# Editing an antibody Fv against a bacterial cupin domain-containing protein

Target sequence: MSEQPLIDPSQENILSLANETQFAPNGIVSRTLFRTAAARVVLFGFAEGQELSEHTSTSQALIQILSGECDFSLAGTPHRLKAGDLLYMPPGLAHAVKATQPFSMLLTLFKPEGASRDNSRPTPAPLPAEDR

Starting VH and VL, each numbered sequentially: VH: QVQLQQSGPRLVRPSQTLSLTCAISGDSVDAEDNVWSWIRQSPSRGLEWLGRTEYVLIPSNDYAVSVKSRITVNPDTSRNQFTLQLNSVTPEDTALYYCARSRDFDYYFDIWGQGTLVTVSS VL: QSALTQPASVSGSPGQSITISCTGTSSVKVAIDYVSWYQQHPDKAPKVLLYEVNKRASGVSSRFSGSKSGNTASLTISGLQAEDQADYHCSSVDLYGLFVFGGGTKLTVL

In silico complex, binder last:
């Protein structure tokens, strides 16, 4: 499928997140809604039991749970999130996700402000959850 | 130190698929901040960005409009590498192919592979 | 048509300063604030010099500097040296975050 963003950033757009959310059996569907040089917005639908292992990002992130329920681990500590919850993740925060039922979320990523990055070196990963 | 090592055939016949591999050492193909691109260079078109793969929780790919119908870029976490497949090649696809790294929201390429000259000819 | 226009060639003598322009065209909206510059010697991969217009990559001499005005970014090389003889490329992104390159500039040191 094409990964073209659904929103053209040169003009006003109105979308129904509920109508645009897609699910696949035993899978995760992502759809990019909005992408500019400084921000990226992605809509996710997780089938039950799908999970993403612990990782980090140097971007600031906002996650809005749109439907269903999941377990979100933050720095190794699990949190149950449900529709209507908002999660803010500062740069470098370790996180992992597990779908306890089918759920959907909106991920917004921002370019970090004021930080210079030395891209000649690998970004260190935070400690994996299993090490805690 | 991060290094990118390219491999793949140097001669491909017209209408076939060009396949190249970029092996990564000192970094991980699935690290969320990493963006892995293919770029080619020819005398007639200079440097031309072809596409990228990156992880936004799961793999996400973007391709240049000029090759979008023919290109696939895939990560391979088990071998810590990423690949280029370009279908239905013609002699105009003859070029020096590079893989390169950038970071999420950093729009420059800080690490490049050594380059692979691919000739498309009968 | 490239979304970024560079002069095909420039030349200068050792010790002089030279400037290479990179101008967005009307055919593709390009983010001038994200222009990066690459030096490429013969038979070598490009090497990043500058990013975000005027930020130097690690290890790059302060003889390389960048600026912008309107829809044009510029690379300036001061104190020109023989080893600066190379091809120079600019790059940026379009409205959708897809990379674009300029056509390249051959610098000859006289």
């Amino acid at each position: 499928m094409s990964e073209q963003p659904l929103i053209d950033p040169s003009q006003e757009n109105i979308l129904s997140l509920a109508n645009e959310t897609q699910f696949a059996p035993n899978g995760i569907v992502s759809r990019t809604l909005f992408r500019t040089a400084a921000a990226r917005v992605v809509l996710f639908g997780f089938a039950e039991g799908q999970e993403l292992s612990e990782h980090t990002s140097t971007s600031q992130a906002l996650i809005q749970i749109l439907s269903g329920e999941c377990d979100f681990s933050l720095a190794g500590t699990p949190h149950r999130l449900k529709a209507g919850d908002l999660l803010y993740m500062p740069p470098g925060l370790a996180h992992a996700v597990k779908a306890t039922q089918p759920f959907s979320m909106l991920l917004t990523l921002f370019k970090p402000e004021g930080a210079s990055r030395d891209n000649s070196r690998p970004t260190p990963a935070p400690l994996p959850a299993e090490d805690r | 130190q991060v290094q990118l090592q390219q491999s793949g055939p140097r001669l491909v016949r017209p209408s076939q698929t060009l396949s190249l591999t970029c092996a990564i050492s000192g970094d991980s193909v699935d690290a969320e901040d990493n963006v892995w691109s293919w770029i080619r260079q020819s005398p007639s078109r200079g440097l031309e960005w072809l596409g990228r793969t990156e992880y936004v929780l799961i793999p996400s790919n973007d391709y240049a409009v000029s090759v979008k119908s023919r290109i696939t870029v895939n990560p391979d976490t088990s071998r810590n590498q990423f690949t280029l497949q370009l279908n239905s090649v013609t002699p105009e696809d003859t070029a020096l192919y590079y893989c390169a790294r950038s970071r999420d929201f950093d729009y420059y390429f800080d690490i490049w592979g050594q380059g692979t000259l691919v000739t498309v000819s009968s | 048509q490239s979304a970024l226009t560079q002069p095909a060639s420039v030349s200068g003598s050792p010790g002089q300063s030279i400037t290479i322009s990179c101008t967005g065209t009307s055919s593709v909206k390009v983010a001038i604030d994200y222009v990066s510059w690459y030096q490429q010697h013969p038979d070598k991969a490009p090497k990043v010099l500058l990013y975000e217009v005027n930020k130097r990559a690690s290890g790059v001499s302060s003889r390389f500097s960048g600026s912008k005005s309107g829809n044009t970014a510029s690379l300036t090389i001061s104190g020109l040296q023989a080893e600066d003889q190379a091809d120079y490329h600019c790059s940026s992104v379009d409205l959708y975050g897809l990379f674009v390159f300029g056509g390249g500039t051959k610098l000859t040191v006289l």

All structures and binding outcomes here are computer predictions, not measurements.

## CDR-H3 and its neighbouring VH loops

Q: What is the expected binding outcome of VH R103F?

A: Probably unchanged binding. VH Arg103 hydrogen-bonds to target Asn119, Arg121 and Thr123, but sits near the like-charged target Arg117. Phenylalanine simply rests against target Arg121, so relief from repulsion may offset the lost bonds. The starting design remains the reference, the best design so far, on which each variant is built.

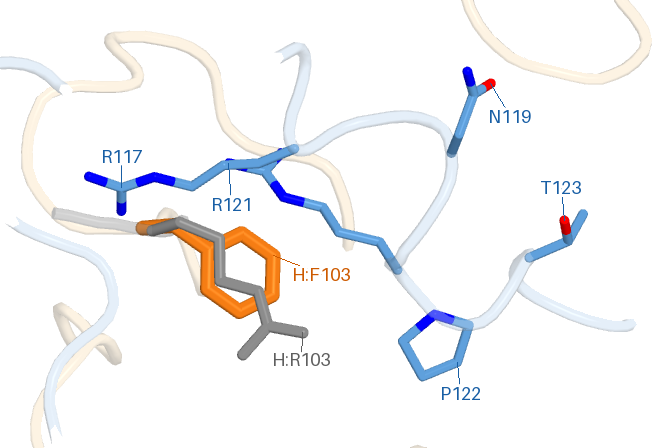
VH R103F near target Arg117, Asn119 and Arg121, with the old side chain gray, the new one orange and target residues blue. Throughout, dashed lines are the polar contacts of just the one model drawn; the discussion ignores those that don't recur across predictions.

Q: Is VH D110K expected to bind less well than the reference?

A: No, comparable binding is predicted. Lysine keeps the contact with target Asn119 and adds Ser120, while VH Tyr108 loses its hydrogen bond to target Asn119. The charge reversal seems tolerated but is not kept.

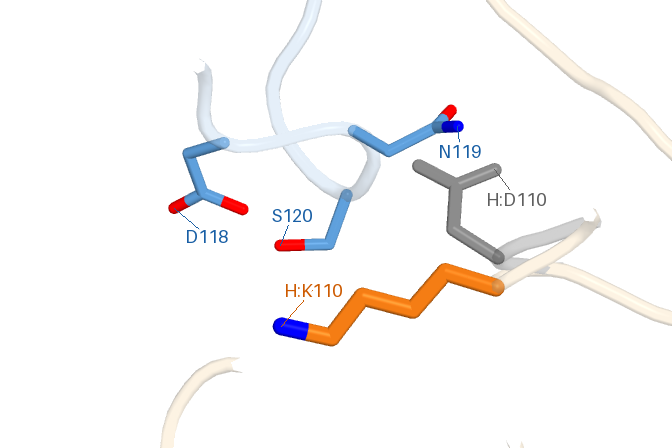
VH D110K beside target Asp118, Asn119 and Ser120.

Q: Is a variant with VH Y55T and D106E predicted to bind better or worse?

A: Worse; predicted binding drops. VH position 55 makes no lasting contact either way. VH Asp106 forms salt bridges with target Lys111 and Arg117, whereas the longer glutamate keeps only the latter. That may explain the drop, though neither edit is tested alone.

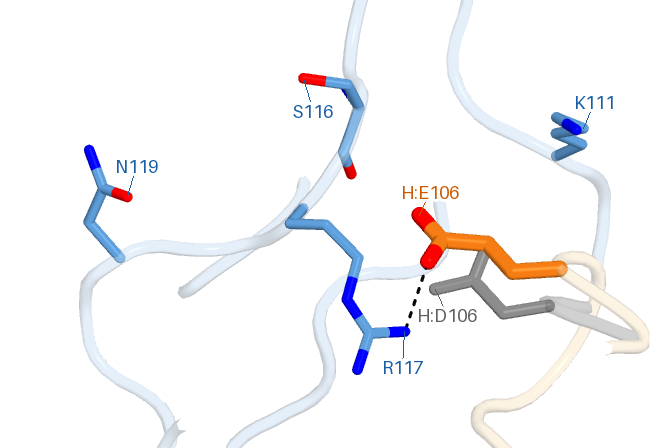
VH D106E with target Lys111 and Arg117.

Q: Does the VH E32Q variant gain or lose predicted affinity?

A: It gains predicted affinity and becomes the reference. This CDR-H1 residue still lies against target His55 but loses its hydrogen bond to it. A neutral amide may suit the site better than a charge, although the contacts do not explain the gain.

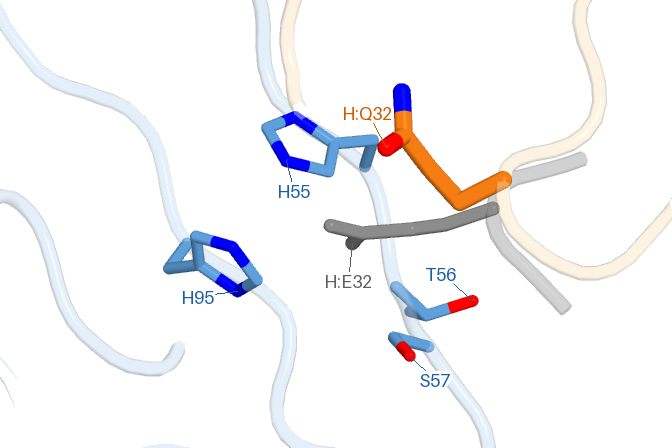
VH E32Q near target His55, Thr56 and Ser57.

## The hydrophobic surfaces and their rim

Q: If the binder carried VH L57W, D104E and D110A with VL Y96R, would modelled binding get stronger?

A: No, modelled binding stays about the same. VH Trp57 reaches further among the target's hydrophobic residues, including Phe46, Ile63 and Phe72. However, VH Glu104 lacks the aspartate's salt bridge to target Arg40, and VL Arg96 meets target Gln4 instead of Pro9. The added packing brings no net benefit in this combination, and the reference stands.

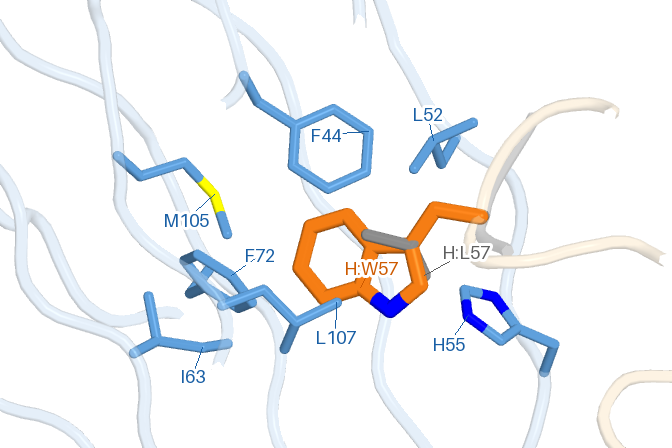
VH L57W among target Phe44, Leu52, Ile63 and Phe72.

Q: What outcome is expected from VH F105L?

A: Probably diminished binding. The phenylalanine spans target Ala37 to Ala39 and Leu109 to Lys111. Leucine retains only target Ala39, Phe110 and Lys111, and the backbone hydrogen bond to Lys111 disappears. This surface appears to need a broad ring as well as hydrophobicity.

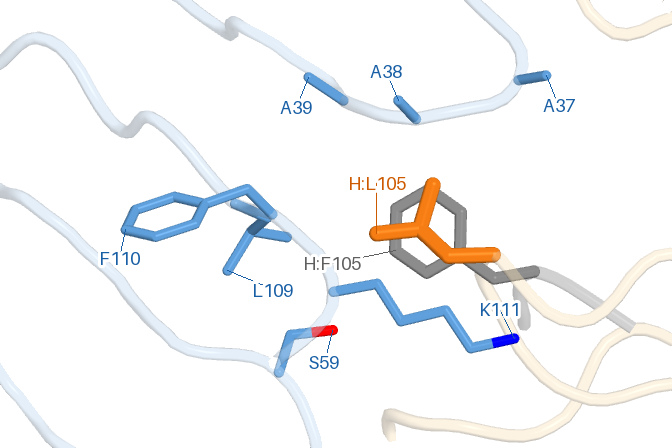
VH F105L with target Ala37, Ala39, Leu109 and Lys111.

Q: Is weaker binding expected from VH R52G, S102L, F105Y and D110R together?

A: Yes, much weaker binding is predicted. The binder shifts, and VH Tyr105 leaves the alanine-rich patch to hydrogen-bond with target Thr58 and Ser59. VH Asp106 also loses its salt bridge to target Lys111. The added hydroxyl may fit poorly in the nonpolar site, but the other edits could contribute.

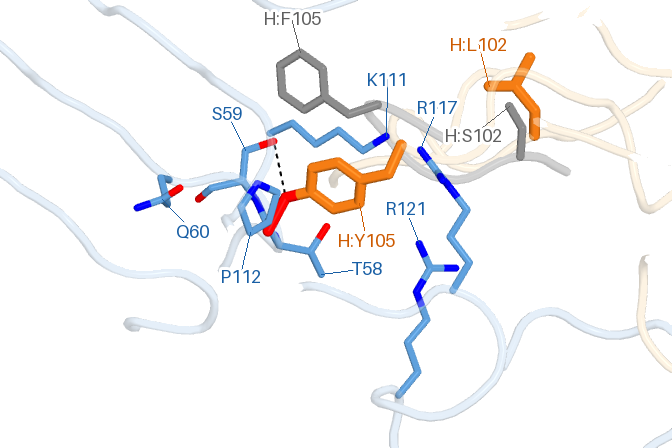
VH F105Y and S102L near target Thr58, Ser59 and Lys111.

Q: Does combining VH Y108K with VL G97A raise or lower computed affinity?

A: It raises predicted affinity, and both edits enter the reference. In CDR-L3, alanine's methyl group settles against target Arg35 and Thr36, where glycine only grazes Arg35. VH position 108 has no persistent contact before or after. Filling a small gap is a plausible cause, but the binder also shifts and neither edit is isolated.

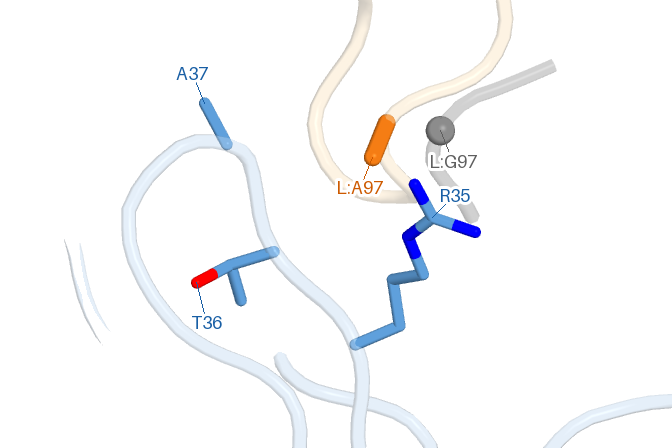
VL G97A beside target Arg35, Thr36 and Ala37.

Q: Would VH L57G with D104E strengthen predicted binding?

A: No, computed binding stays about the same, and neither edit is kept. Glycine gives up leucine's packing against target Phe44, Leu52, His55 and Leu107. VH Glu104 loses the aspartate's salt bridge, which in this reference is to target Arg35. The contacts do not explain why these losses cost so little.

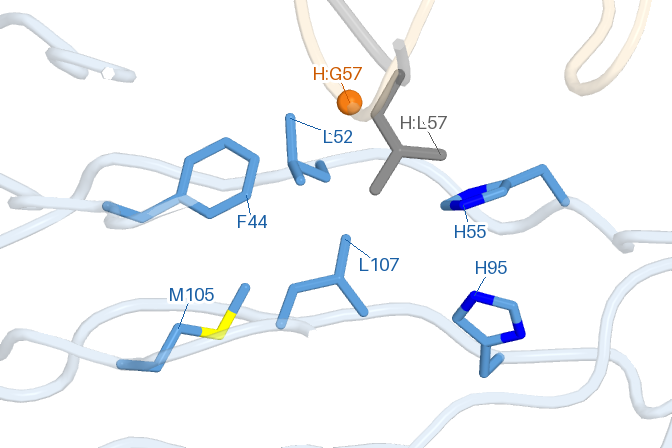
VH L57G with target Phe44, Leu52, His55 and Leu107.

Q: What is the expected outcome of VH D33F, L57I and F105Y with VL Y96H?

A: Probably greatly diminished binding. VH Phe33 cannot reproduce the aspartate's hydrogen bonds to target Ser57 and Thr58. The binder repositions, leaving VH Tyr105 against only target Pro112 and separating VH Tyr107 from target Ala37. Disturbing polar and nonpolar anchors together may account for the size of the loss.

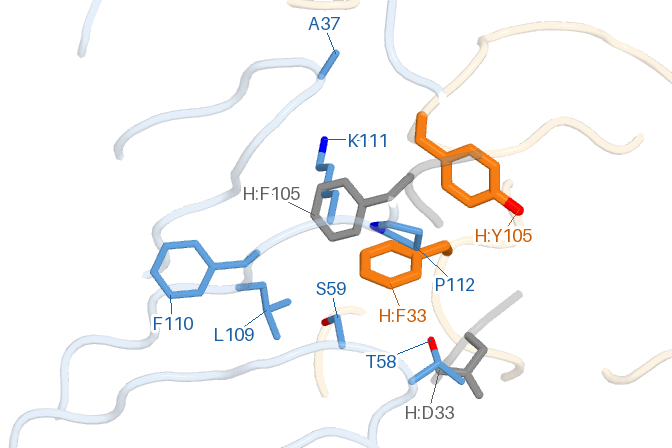
VH F105Y and D33F near target Thr58, Lys111 and Pro112.

Q: Is VH F105Y with VL L95Y predicted to bind less well than the reference?

A: Yes, weaker binding is expected. VL Tyr95 rests on target Pro9, but VH Tyr105 loses the phenylalanine's packing and keeps only its backbone hydrogen bond to target Lys111. VL Glu52 also loses its salt bridge to that lysine. Suspicion again falls on the hydroxyl at VH position 105, without proof.

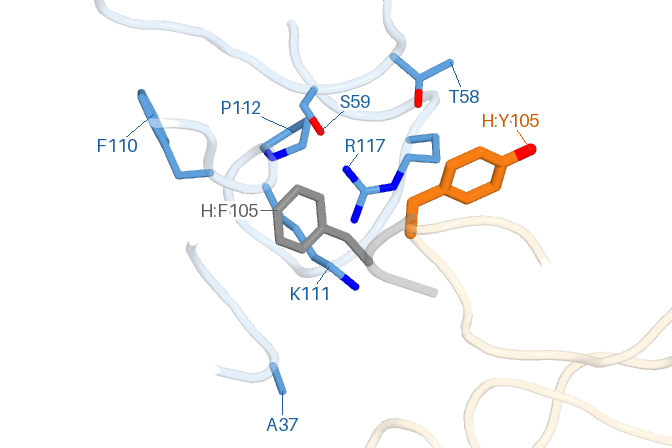
VH F105Y with target Ala37, Phe110 and Lys111.

## Around target Arg35 and Arg40

Q: If I ordered the VH Q32L and V56E variant, would it be expected to bind better or worse?

A: Worse; predicted binding drops. VH Leu32 still touches target His55, and VH Glu56 gains a salt bridge to target Arg40, but VH Leu57 loses target Leu107 and VH Phe105 loses target Pro112. The bridge may not repay the cost of partly burying a charge, or VH position 32 may prefer a polar residue.

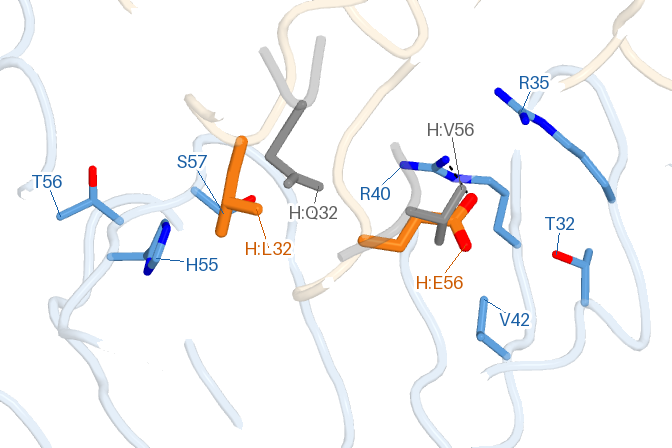
VH V56E and Q32L with target Arg40 and His55.

Q: Does VH S60K with VL Y96F gain or lose modelled affinity?

A: Neither; predicted affinity is conserved. VH position 60 trades a hydrogen bond to target Arg40 for bonds to Ser30 and Thr32. VL Phe96 loses the hydrogen bond to target Asp8 but lies against Pro5, Asp8 and Pro9. These exchanges may balance, and the reference is unchanged.

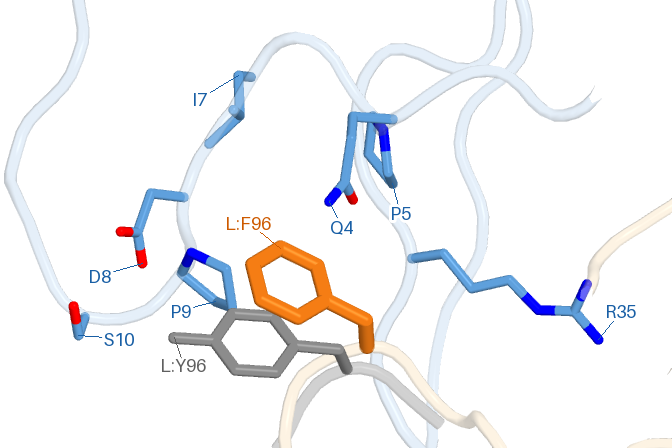
VL Y96F beside target Pro5, Asp8 and Pro9.

## CDR-H3 and the target's C-terminal loop

Q: If the binder carried VH R103Q, D104F, K108F and D110A, would computed binding get stronger?

A: Yes, it is predicted to strengthen, and this variant becomes the reference. VH Phe104 exchanges a salt bridge with target Arg35 for packing against Arg40 and Leu109. The other edited positions, previously without stable contacts, now engage target Arg117, Asn119 and Ser120 between them. Uncharged side chains may fit these surfaces more closely, but the credit belongs to the set.

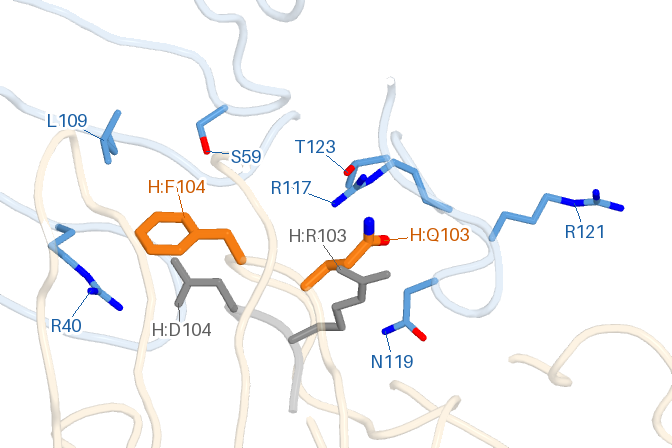
VH D104F and R103Q with target Arg40, Leu109, Arg117 and Asn119.

Q: What is the expected outcome of VH E54Y, Q103P and A110L with VL V93P?

A: Probably unchanged binding, so the edits are not kept. VH Tyr54 loses the salt bridge to target Arg40, VH Pro103 leaves the target loop, and VL position 93 remains peripheral. As the binder shifts, VH Leu110 meets target Arg121 and VH Val56 meets target Leu109, which may compensate.

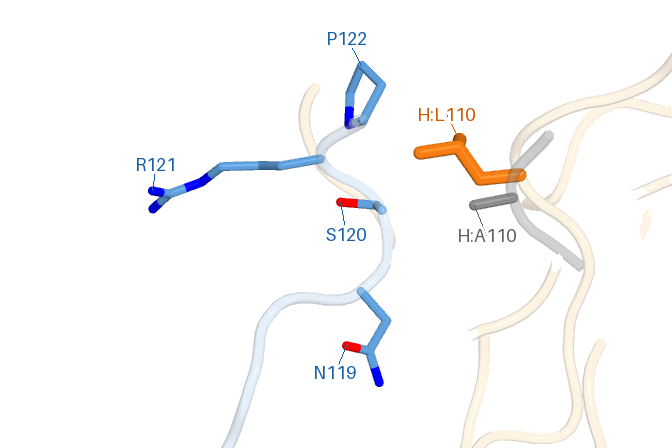
VH A110L near target Asn119, Ser120 and Arg121.

## The whole interface

The best design carries VH E32Q, R103Q, D104F, Y108F (by way of lysine) and D110A, plus VL G97A. It is predicted to bind far better than the start, with a confidently modelled interface.

Its sequence: VH: QVQLQQSGPRLVRPSQTLSLTCAISGDSVDAQDNVWSWIRQSPSRGLEWLGRTEYVLIPSNDYAVSVKSRITVNPDTSRNQFTLQLNSVTPEDTALYYCARSQFFDYFFAIWGQGTLVTVSS VL: QSALTQPASVSGSPGQSITISCTGTSSVKVAIDYVSWYQQHPDKAPKVLLYEVNKRASGVSSRFSGSKSGNTASLTISGLQAEDQADYHCSSVDLYALFVFGGGTKLTVL

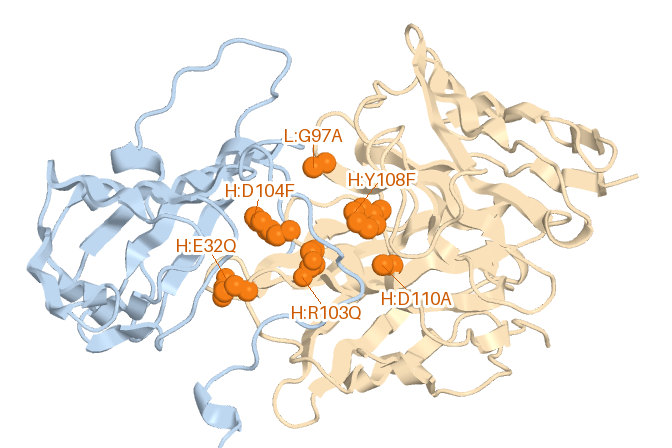
The final complex, with the target pale blue, the binder pale orange and side chains that differ from the start as orange spheres.

The predictions most clearly favor phenylalanine at VH position 105, against target Ala37 to Ala39 and Leu109 to Lys111. Around it, the best design retains VH Asp33 for target Ser57 and Thr58, and VH Asp106 for target Lys111 and Arg117. Glutamine is favored over glutamate at VH position 32. As parts of combined edits, the predictions also favor a small alanine at VL position 97 and an uncharged VH set of Gln103, Phe104, Phe108 and Ala110.

VH position 57 appears tolerant of size despite its extensive packing. The predictions argue against leucine at VH position 105 and, from combined edits only, against tyrosine there, phenylalanine at VH position 33 and glutamate at VH positions 56 or 106.